# Side-chain substitutions in a minibinder against Pam3 gp18

Target, a cyanophage baseplate Pam3 plug gp18 domain-containing protein: MTAIIPLEQQPNQSLTIRLDNARYEITLKTLTAELMAISIARDDVLLVQNQRAMPGLLLLPNHLASRYGNFMFVTTNDEYPYYTAFGVGHELHYIPASEL

Starting binder, 81 residues: MREKLKELIEKALKSMDENGGKIDEKVFDELVEFLKKNEFTDEVAIKFKNNFEIIMDDEDKDEDWYENLRITLEYFLKKLQ

This is the structural model for those sequences.
């Protein structure tokens, strides 16, 4: 059971979302016409900063995910995630620790 | 089934607008019970139920919790249209 992070079709955005009793801040920025960067903080601790958004990879190192979940971009045909397709083929998933 | 889910989400969003970002308990309970008693084949409805269950597992129903509920309801309402 995974959750879909409700991203908007905006080239730059930040949202705060509670997942499994933790407060996450997720920031997305456009780097090029084809590439985005993602930053993730949990309870005000920065876990990843300006990491290139890649499909099909767990975004947090195992030791930082720890007892918490992880994140993965899921896209059509393993395309690089891009804001114009958020919600229509490009999704950011939260995967609880129990599903890892 | 999709139409009933849309109706309940719209009702929940209206309730949140009327209650300063929180939600009337009766309205919320109606949505919860609908999701519990039904199994969906609609992929969008399945994903909504999954998101909703993760939101419900959070013990701290603070301002961020309600904002996440609103954002999630809005996101899936668009996809159910």
């Amino acid at each position: 059971m995974t959750a879909i992070i409700p991203l908007e079709q905006q080239p730059n955005q930040s949202l705060t979302i509670r997942l499994d009793n933790a407060r996450y801040e997720i920031t997305l920025k456009t780097l090029t016409a084809e590439l985005m960067a993602i930053s993730i903080a949990r309870d005000d601790v920065l876990l990843v900063q300006n990491q290139r958004a890649m499909p099909g990879l767990l975004l947090l190192p195992n030791h930082l995910a720890s007892r918490y979940g992880n994140f993965m971009f899921v896209t059509t045909n393993d395309e690089y995630p891009y804001y114009t397709a958020f919600g229509v083929g490009h999704e950011l998933h939260y995967i609880p620790a129990s599903e890892l | 089934m999709r139409e009933k889910l849309k109706e309940l989400i719209e009702k929940a969003l209206k309730s949140m607008d009327e209650n300063g970002g929180k939600i009337d308990e009766k309205v919320f309970d109606e949505l919860v019970e609908f999701l519990k008693k039904n199994e969906f084949t609609d992929e969008v409805a399945i994903k909504f139920k999954n998101n909703f269950e993760i939101i419900m597992d959070d013990e701290d129903k603070d301002e961020d919790w309600y904002e996440n509920l609103r954002i999630t309801l809005e996101y899936f309402l668009k996809k159910l249209q």

The site centered on the target's N-terminal stretch, M1 to E8, and the strand from L15 to L19, with G87, E91, Y94 and P96 nearby. The binder faced it with helix 3, helix 4 and the acidic loop between them. All structures and outcomes here are model predictions, untested by experiment. Each mutant was compared with the parent sequence, meaning the best design up to that point.

## N68→H + Y75→W

With N68→H + Y75→W, predicted binding held steady. In binder helix 4, N68 had touched target I17, and Y75 had rested on target I4, P6 and G87. The mutant docked differently: H68 hydrogen-bonded to target N12 and touched K29 and T30, while W75 met target Q10, P11 and Y83. The new placement offered no predicted advantage, so the parent sequence stayed.

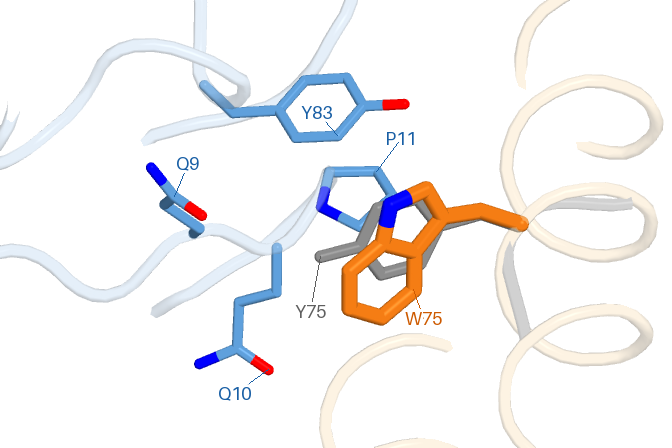
Y75→W near target Q10, P11 and Y83, with the old binder laid onto the new pose; old side chains are gray, new ones orange and target residues blue. Each close-up shows one of several predicted models, with close polar atoms joined by dashes; only those that persist from model to model count as bonds in the text.

## N51→K

The N51→K mutant was predicted to bind far less tightly than the parent sequence. N51, in helix 3, had lain against target A3 and I4 and hydrogen-bonded to the I4 backbone. With lysine, no reliable complex emerged. A long, charged side chain was probably a poor substitute for a short amide so close to the target's main chain.

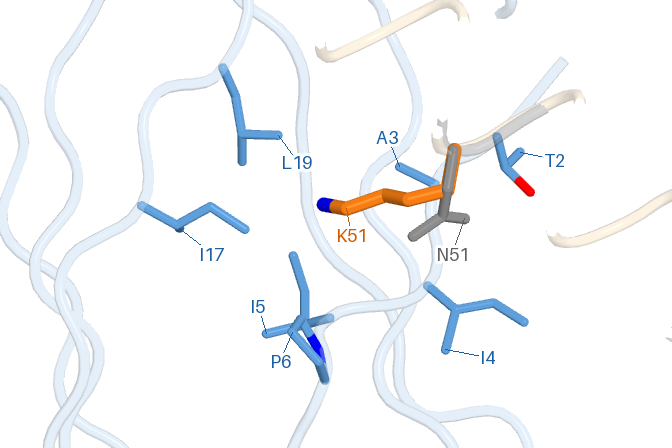
N51→K laid onto the earlier pose, near target A3, I4 and I5.

## N51→D + I54→F

N51→D + I54→F gave a large predicted loss of affinity. The model could not place this mutant with confidence. Aspartate is shaped like asparagine, but it is charged and lacks the amide hydrogen-bond donor. Phenylalanine added bulk where helix 3's I54 had touched target M1 and A3. This pair alone could not show which mattered.

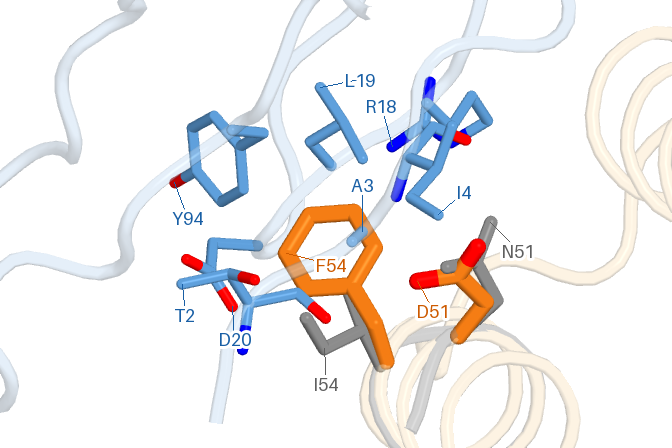
N51→D + I54→F laid onto the earlier pose, near target A3, I4, L19 and Y94.

## Y75→R

In the model, Y75→R appeared to compromise binding severely. The tyrosine ring had covered target I4, P6 and G87, a largely nonpolar patch, and the arginine mutant had no dependable docking. A flexible, charged side chain presumably covered that patch less well.

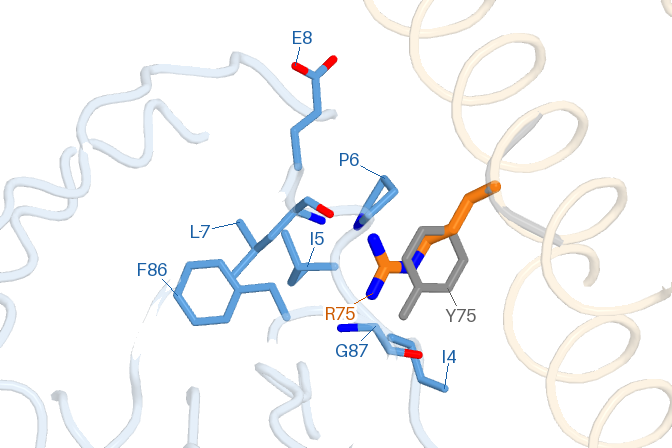
Y75→R laid onto the earlier pose, near target I4, P6 and G87.

## N50→H + D60→E

N50→H + D60→E was likely detrimental to binding, by the model's estimate. Binder N50, in helix 3, had touched target M1, and D60, in the loop, had formed a salt bridge with target R18. Glutamate kept the charge with a longer reach, and histidine introduced a polar ring. The mutant's placement was too uncertain to explain the loss.

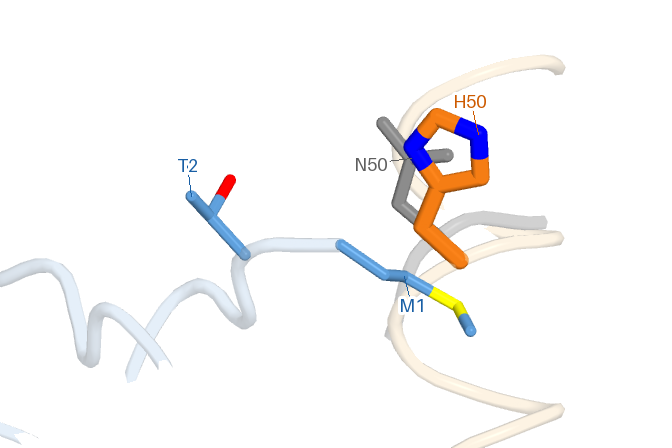
N50→H beside target M1 and T2.

## D58→L

With D58→L, predicted binding dropped sharply. In the binder's loop, D58 had paired with target R18 in a salt bridge and also touched N21. Leucine cannot pair with a charge, and no convincing complex formed in the model. Binder D60 and D62 had also bridged to R18, but apparently could not compensate.

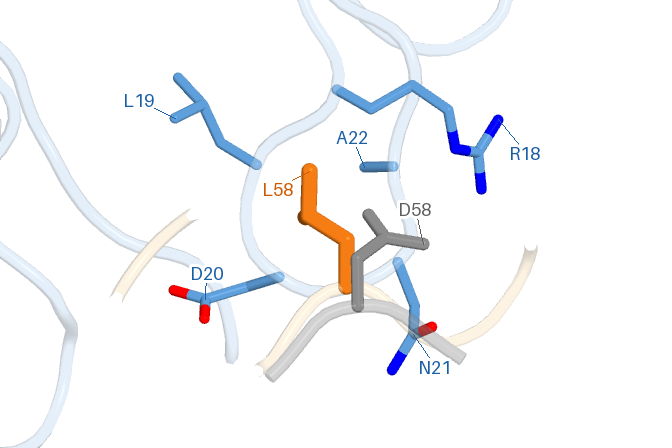
D58→L laid onto the earlier pose, near target R18 and N21.

## K47→I

The K47→I mutant was predicted to bind much more weakly. K47, in helix 3, had done two jobs, lying against target I4 and forming a salt bridge with target E91. Isoleucine offered nonpolar surface but no amino group, and the docking became uncertain. Lysine's reach and polar tip probably both counted.

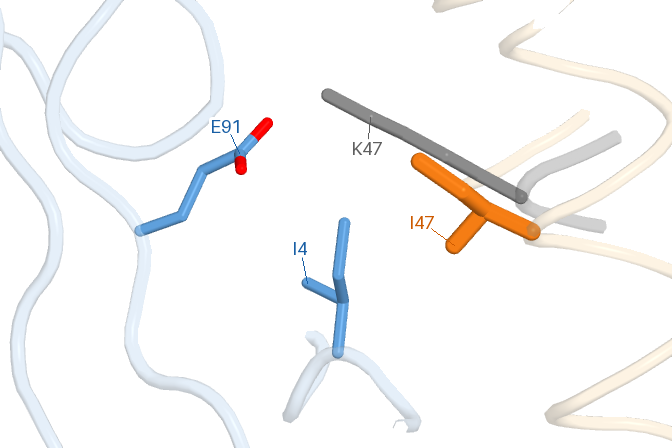
K47→I near target I4 and E91.

## I71→L

I71→L gave a large predicted gain in affinity and became the parent sequence. This helix 4 position sat against target P6 both before and after. Elsewhere, binder D60 gained packing and a backbone hydrogen bond with target R18. Leucine's different branching may have let the binder settle slightly differently, but the local contacts did not explain so large an effect.

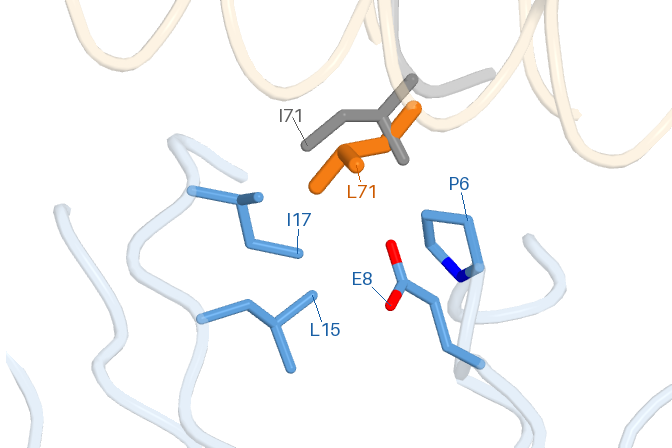
I71→L near target P6, E8, L15 and I17.

## N50→Y + I54→F

In the model, N50→Y + I54→F appeared to boost binding, and both substitutions were carried forward. N50 had touched only target M1, whereas Y50 lay along M1, T2 and A3 and hydrogen-bonded to the M1 backbone. I54 had touched target T2 and A3 in the parent sequence, whereas F54 reached A3, L19 and Y94. Binder K47 also gained hydrogen bonds to target T2, although binder E53 lost contact with M1 and binder D58 with N21.

The rings plausibly covered more nonpolar surface, though neither was tested alone. F54 was evidently acceptable here, which pointed to N51→D as the likelier problem in the earlier pair.

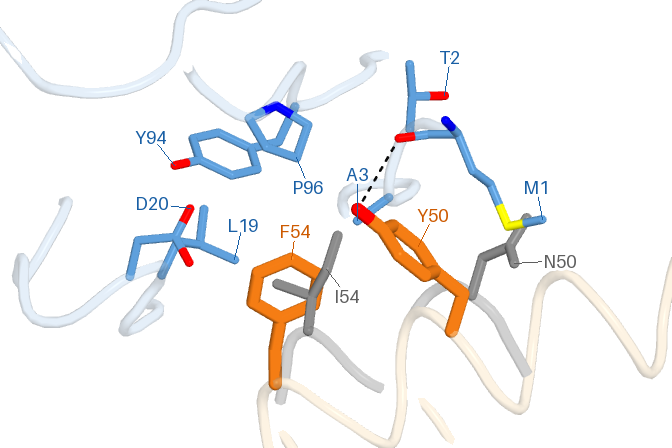
N50→Y + I54→F near target M1, A3, L19 and Y94.

## D64→G + L71→A

D64→G + L71→A was predicted to work against binding. In helix 4, D64 had touched target T16 and formed a salt bridge with R23, while L71 had rested on target P6 and E8. The trimmed binder docked differently, with G64 only grazing target T30 and L31, and A71 against T30. Lost contacts could account for this, and glycine also tends to destabilize helices.

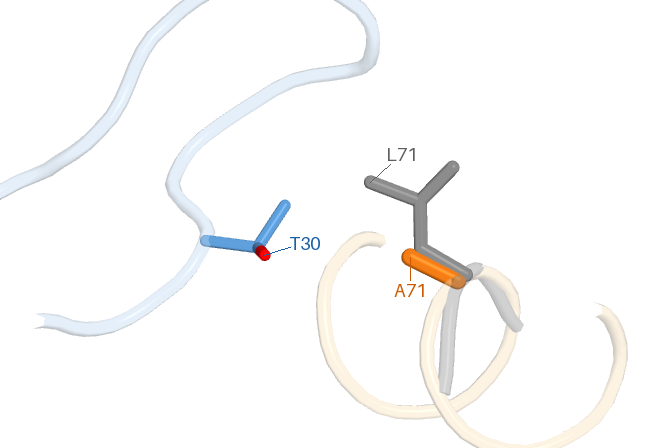
L71→A near target T30, with the old binder laid onto the new pose.

## Y50→L + N51→L

With Y50→L + N51→L, modelled binding fell steeply. Binder Y50 and N51 had hydrogen-bonded to the target backbone at M1 and I4, respectively. Leucine side chains can make neither bond, and the model found no trustworthy arrangement. The target's N-terminal stretch seemed to need polar partners as well as nonpolar cover.

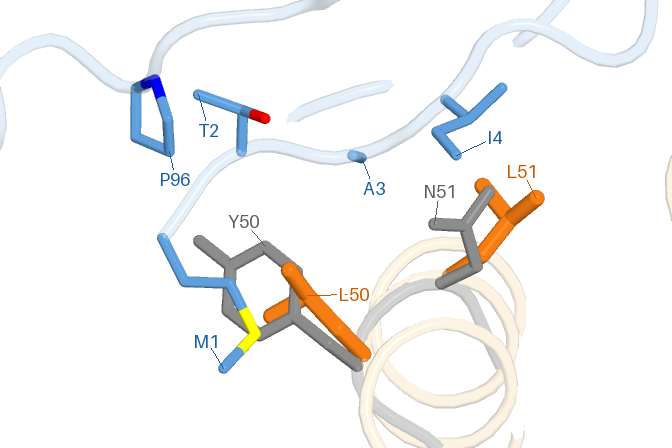
Y50→L + N51→L laid onto the earlier pose, near target M1 to I4.

## F54→H + F76→I

The F54→H + F76→I mutant was predicted to bind far less tightly. F54 had nestled against target A3, L19 and Y94, and F76, in helix 4, had touched target I4. One ring became smaller and more polar, and the other was removed. Either change could have spoiled nonpolar packing, but the docking was too doubtful to tell.

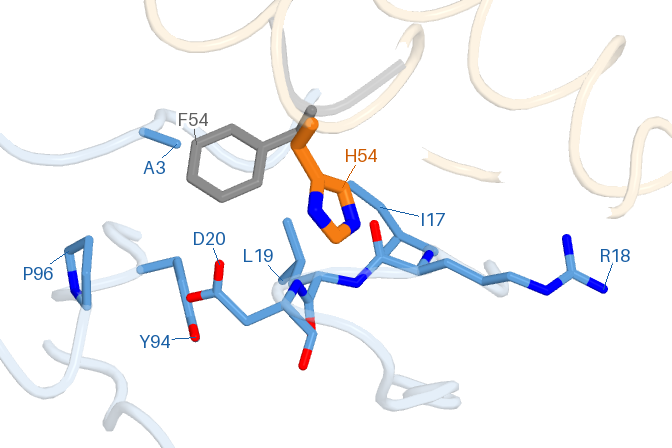
F54→H laid onto the earlier pose, near target A3, L19 and Y94.

## I55→L

I55→L left predicted affinity about the same, and the parent sequence was kept. Neither side chain at this helix 3 position made consistent contact with the target, which fitted the neutral result of a conservative swap.

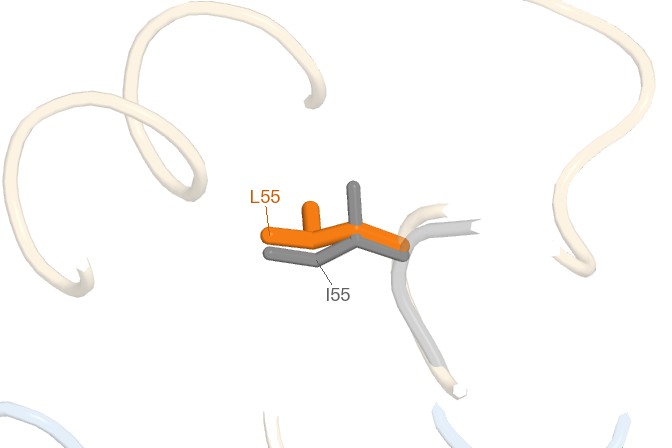
I55→L, with no target residue close enough to be drawn.

## M56→F + L71→I

In the model, M56→F + L71→I appeared to improve binding, and this mutant became the parent sequence. Loop position 56 had no lasting target contact before or after. Position 71, back to its original isoleucine, still touched target P6 and E8. Elsewhere, binder K47 gained contact with target M1, F54 with P96 and I55 with I17. Binder I46 lost contact with M1, and binder D62 lost its salt bridge to R18.

F56 may have acted indirectly, through the binder's own packing, but it was never isolated. Given the earlier I71→L result, the preferred residue at 71 may depend on its surroundings.

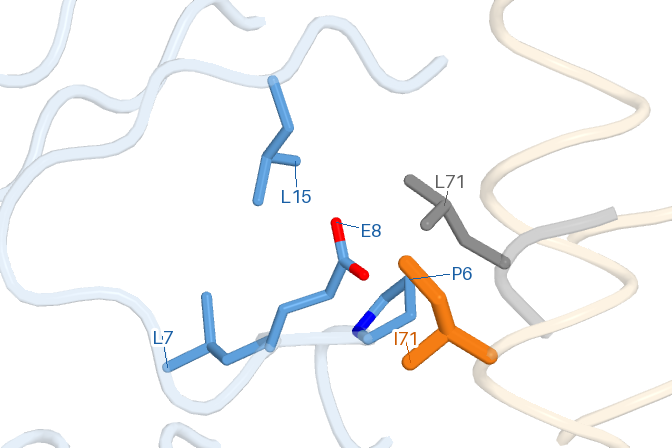
L71→I near target P6, E8 and L15.

## Y50→Q + T72→N

Y50→Q + T72→N was likely very harmful to binding, according to the prediction. Y50 had covered target M1 to A3, while T72, in helix 4, had only brushed target P6. The mutant could not be docked reliably. Glutamine can hydrogen-bond but lacks tyrosine's broad face, making it the more obvious suspect, although asparagine could also have disturbed helix 4.

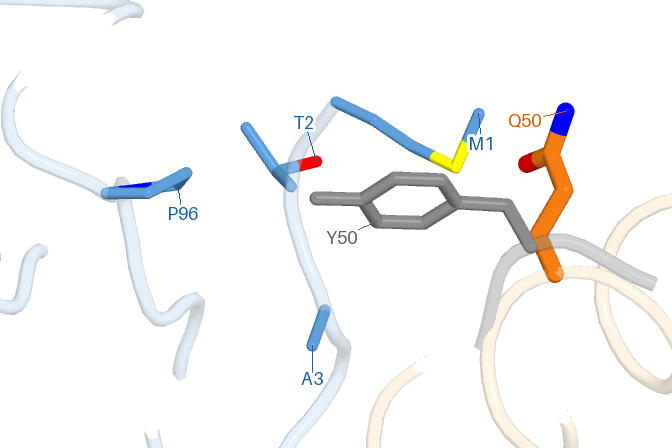
Y50→Q near target M1, T2, A3 and P96.

## D58→Y + F76→R

With D58→Y + F76→R, predicted binding dropped heavily. The first substitution removed a salt bridge to target R18. The second put a charge where F76 had lightly touched target I4. No credible complex resulted. This agreed with D58→L in suggesting a need for an acid at 58, though R76 may have contributed.

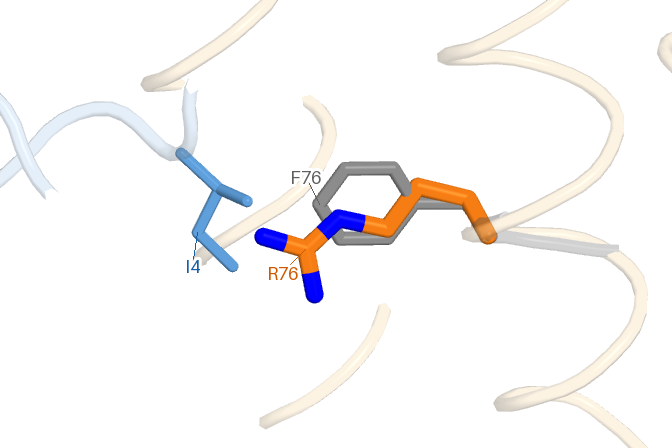
F76→R laid onto the earlier pose, near target I4.

## K47→I + F54→H

The K47→I + F54→H mutant was predicted to bind much less tightly. I47 kept contact with target I4, but lost lysine's contact with M1 and its hydrogen bonds to the T2 side chain and backbone. H54 hydrogen-bonded to target D20 and still touched P96, but gave up A3, L19 and Y94. The new polar contacts apparently did not repay these losses. K47→I had already fared badly alone, so histidine's share was unclear.

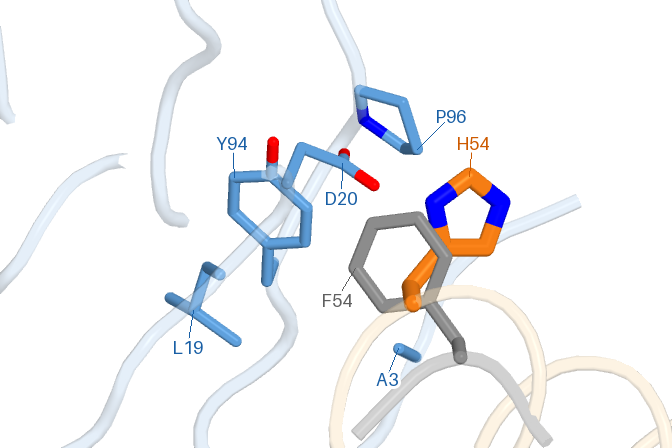
F54→H near target A3, L19, D20, Y94 and P96.

## N51→Q

N51→Q gave a large predicted loss of affinity. Like asparagine, Q51 touched target A3 and I4 and hydrogen-bonded to the I4 backbone. Elsewhere, binder F54 lost target P96 and binder I55 gained L19. These small shifts did not explain the size of the loss, though the extra methylene may have strained a close fit.

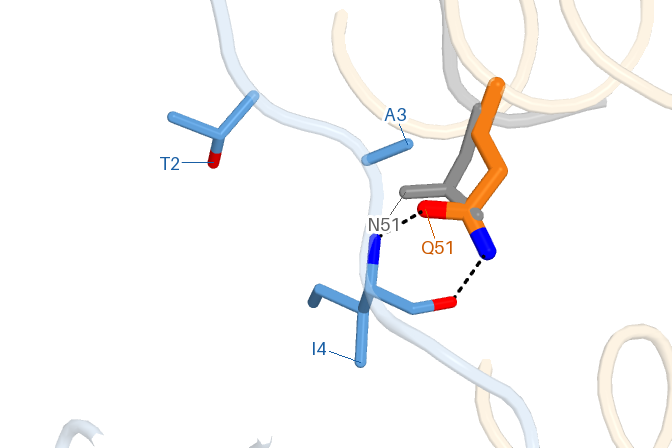
N51→Q near target T2, A3 and I4.

## The resulting binder

The best design overall came from the M56→F + L71→I step: MREKLKELIEKALKSMDENGGKIDEKVFDELVEFLKKNEFTDEVAIKFKYNFEFIFDDEDKDEDWYENLRITLEYFLKKLQ

It differed from the start by N50→Y + I54→F + M56→F. Its predicted binding was far better than the starting binder's, and its interface was modelled with confidence.

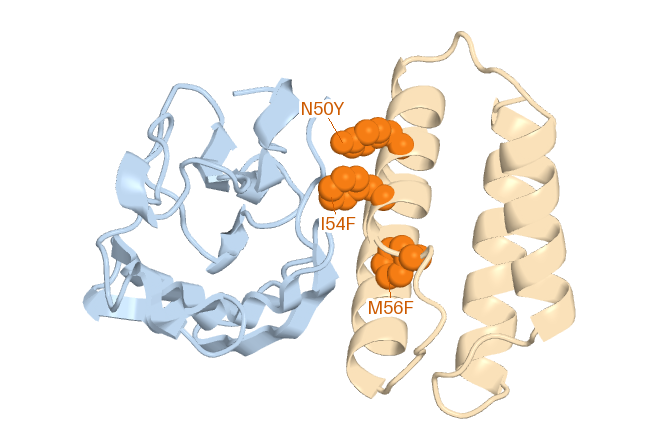
The whole final complex, with the target pale blue, the binder pale orange and the side chains that differ from the start as orange spheres.

## What this target wants from a binder

The predictions favored a helix 3 that both covered and hydrogen-bonded to target M1 through I4. That meant lysine at binder position 47, tyrosine at 50 and asparagine at 51, where even glutamine fared badly. Phenylalanine at 54 extended the cover to target L19, Y94 and P96. Y50 and F54 were favored as a pair, and F56 only alongside the return to I71.

In the loop, the predictions favored aspartate at 58, opposite target R18. In helix 4, they favored isoleucine or leucine at 71 against target P6, and tyrosine at 75 over target I4 and G87, finally also hydrogen-bonded to E91. Binder N68 bonded to the target T16 backbone and binder R70 paired with target E8, though neither was tested alone.

The predictions argued against replacing N51, swapping K47 or D58 for a nonpolar residue, and putting arginine at 75. With less certainty, since these came in pairs, they also disfavored losing the aromatic residues at 50, 54 and 76, making 54 polar, or trimming 64 and 71.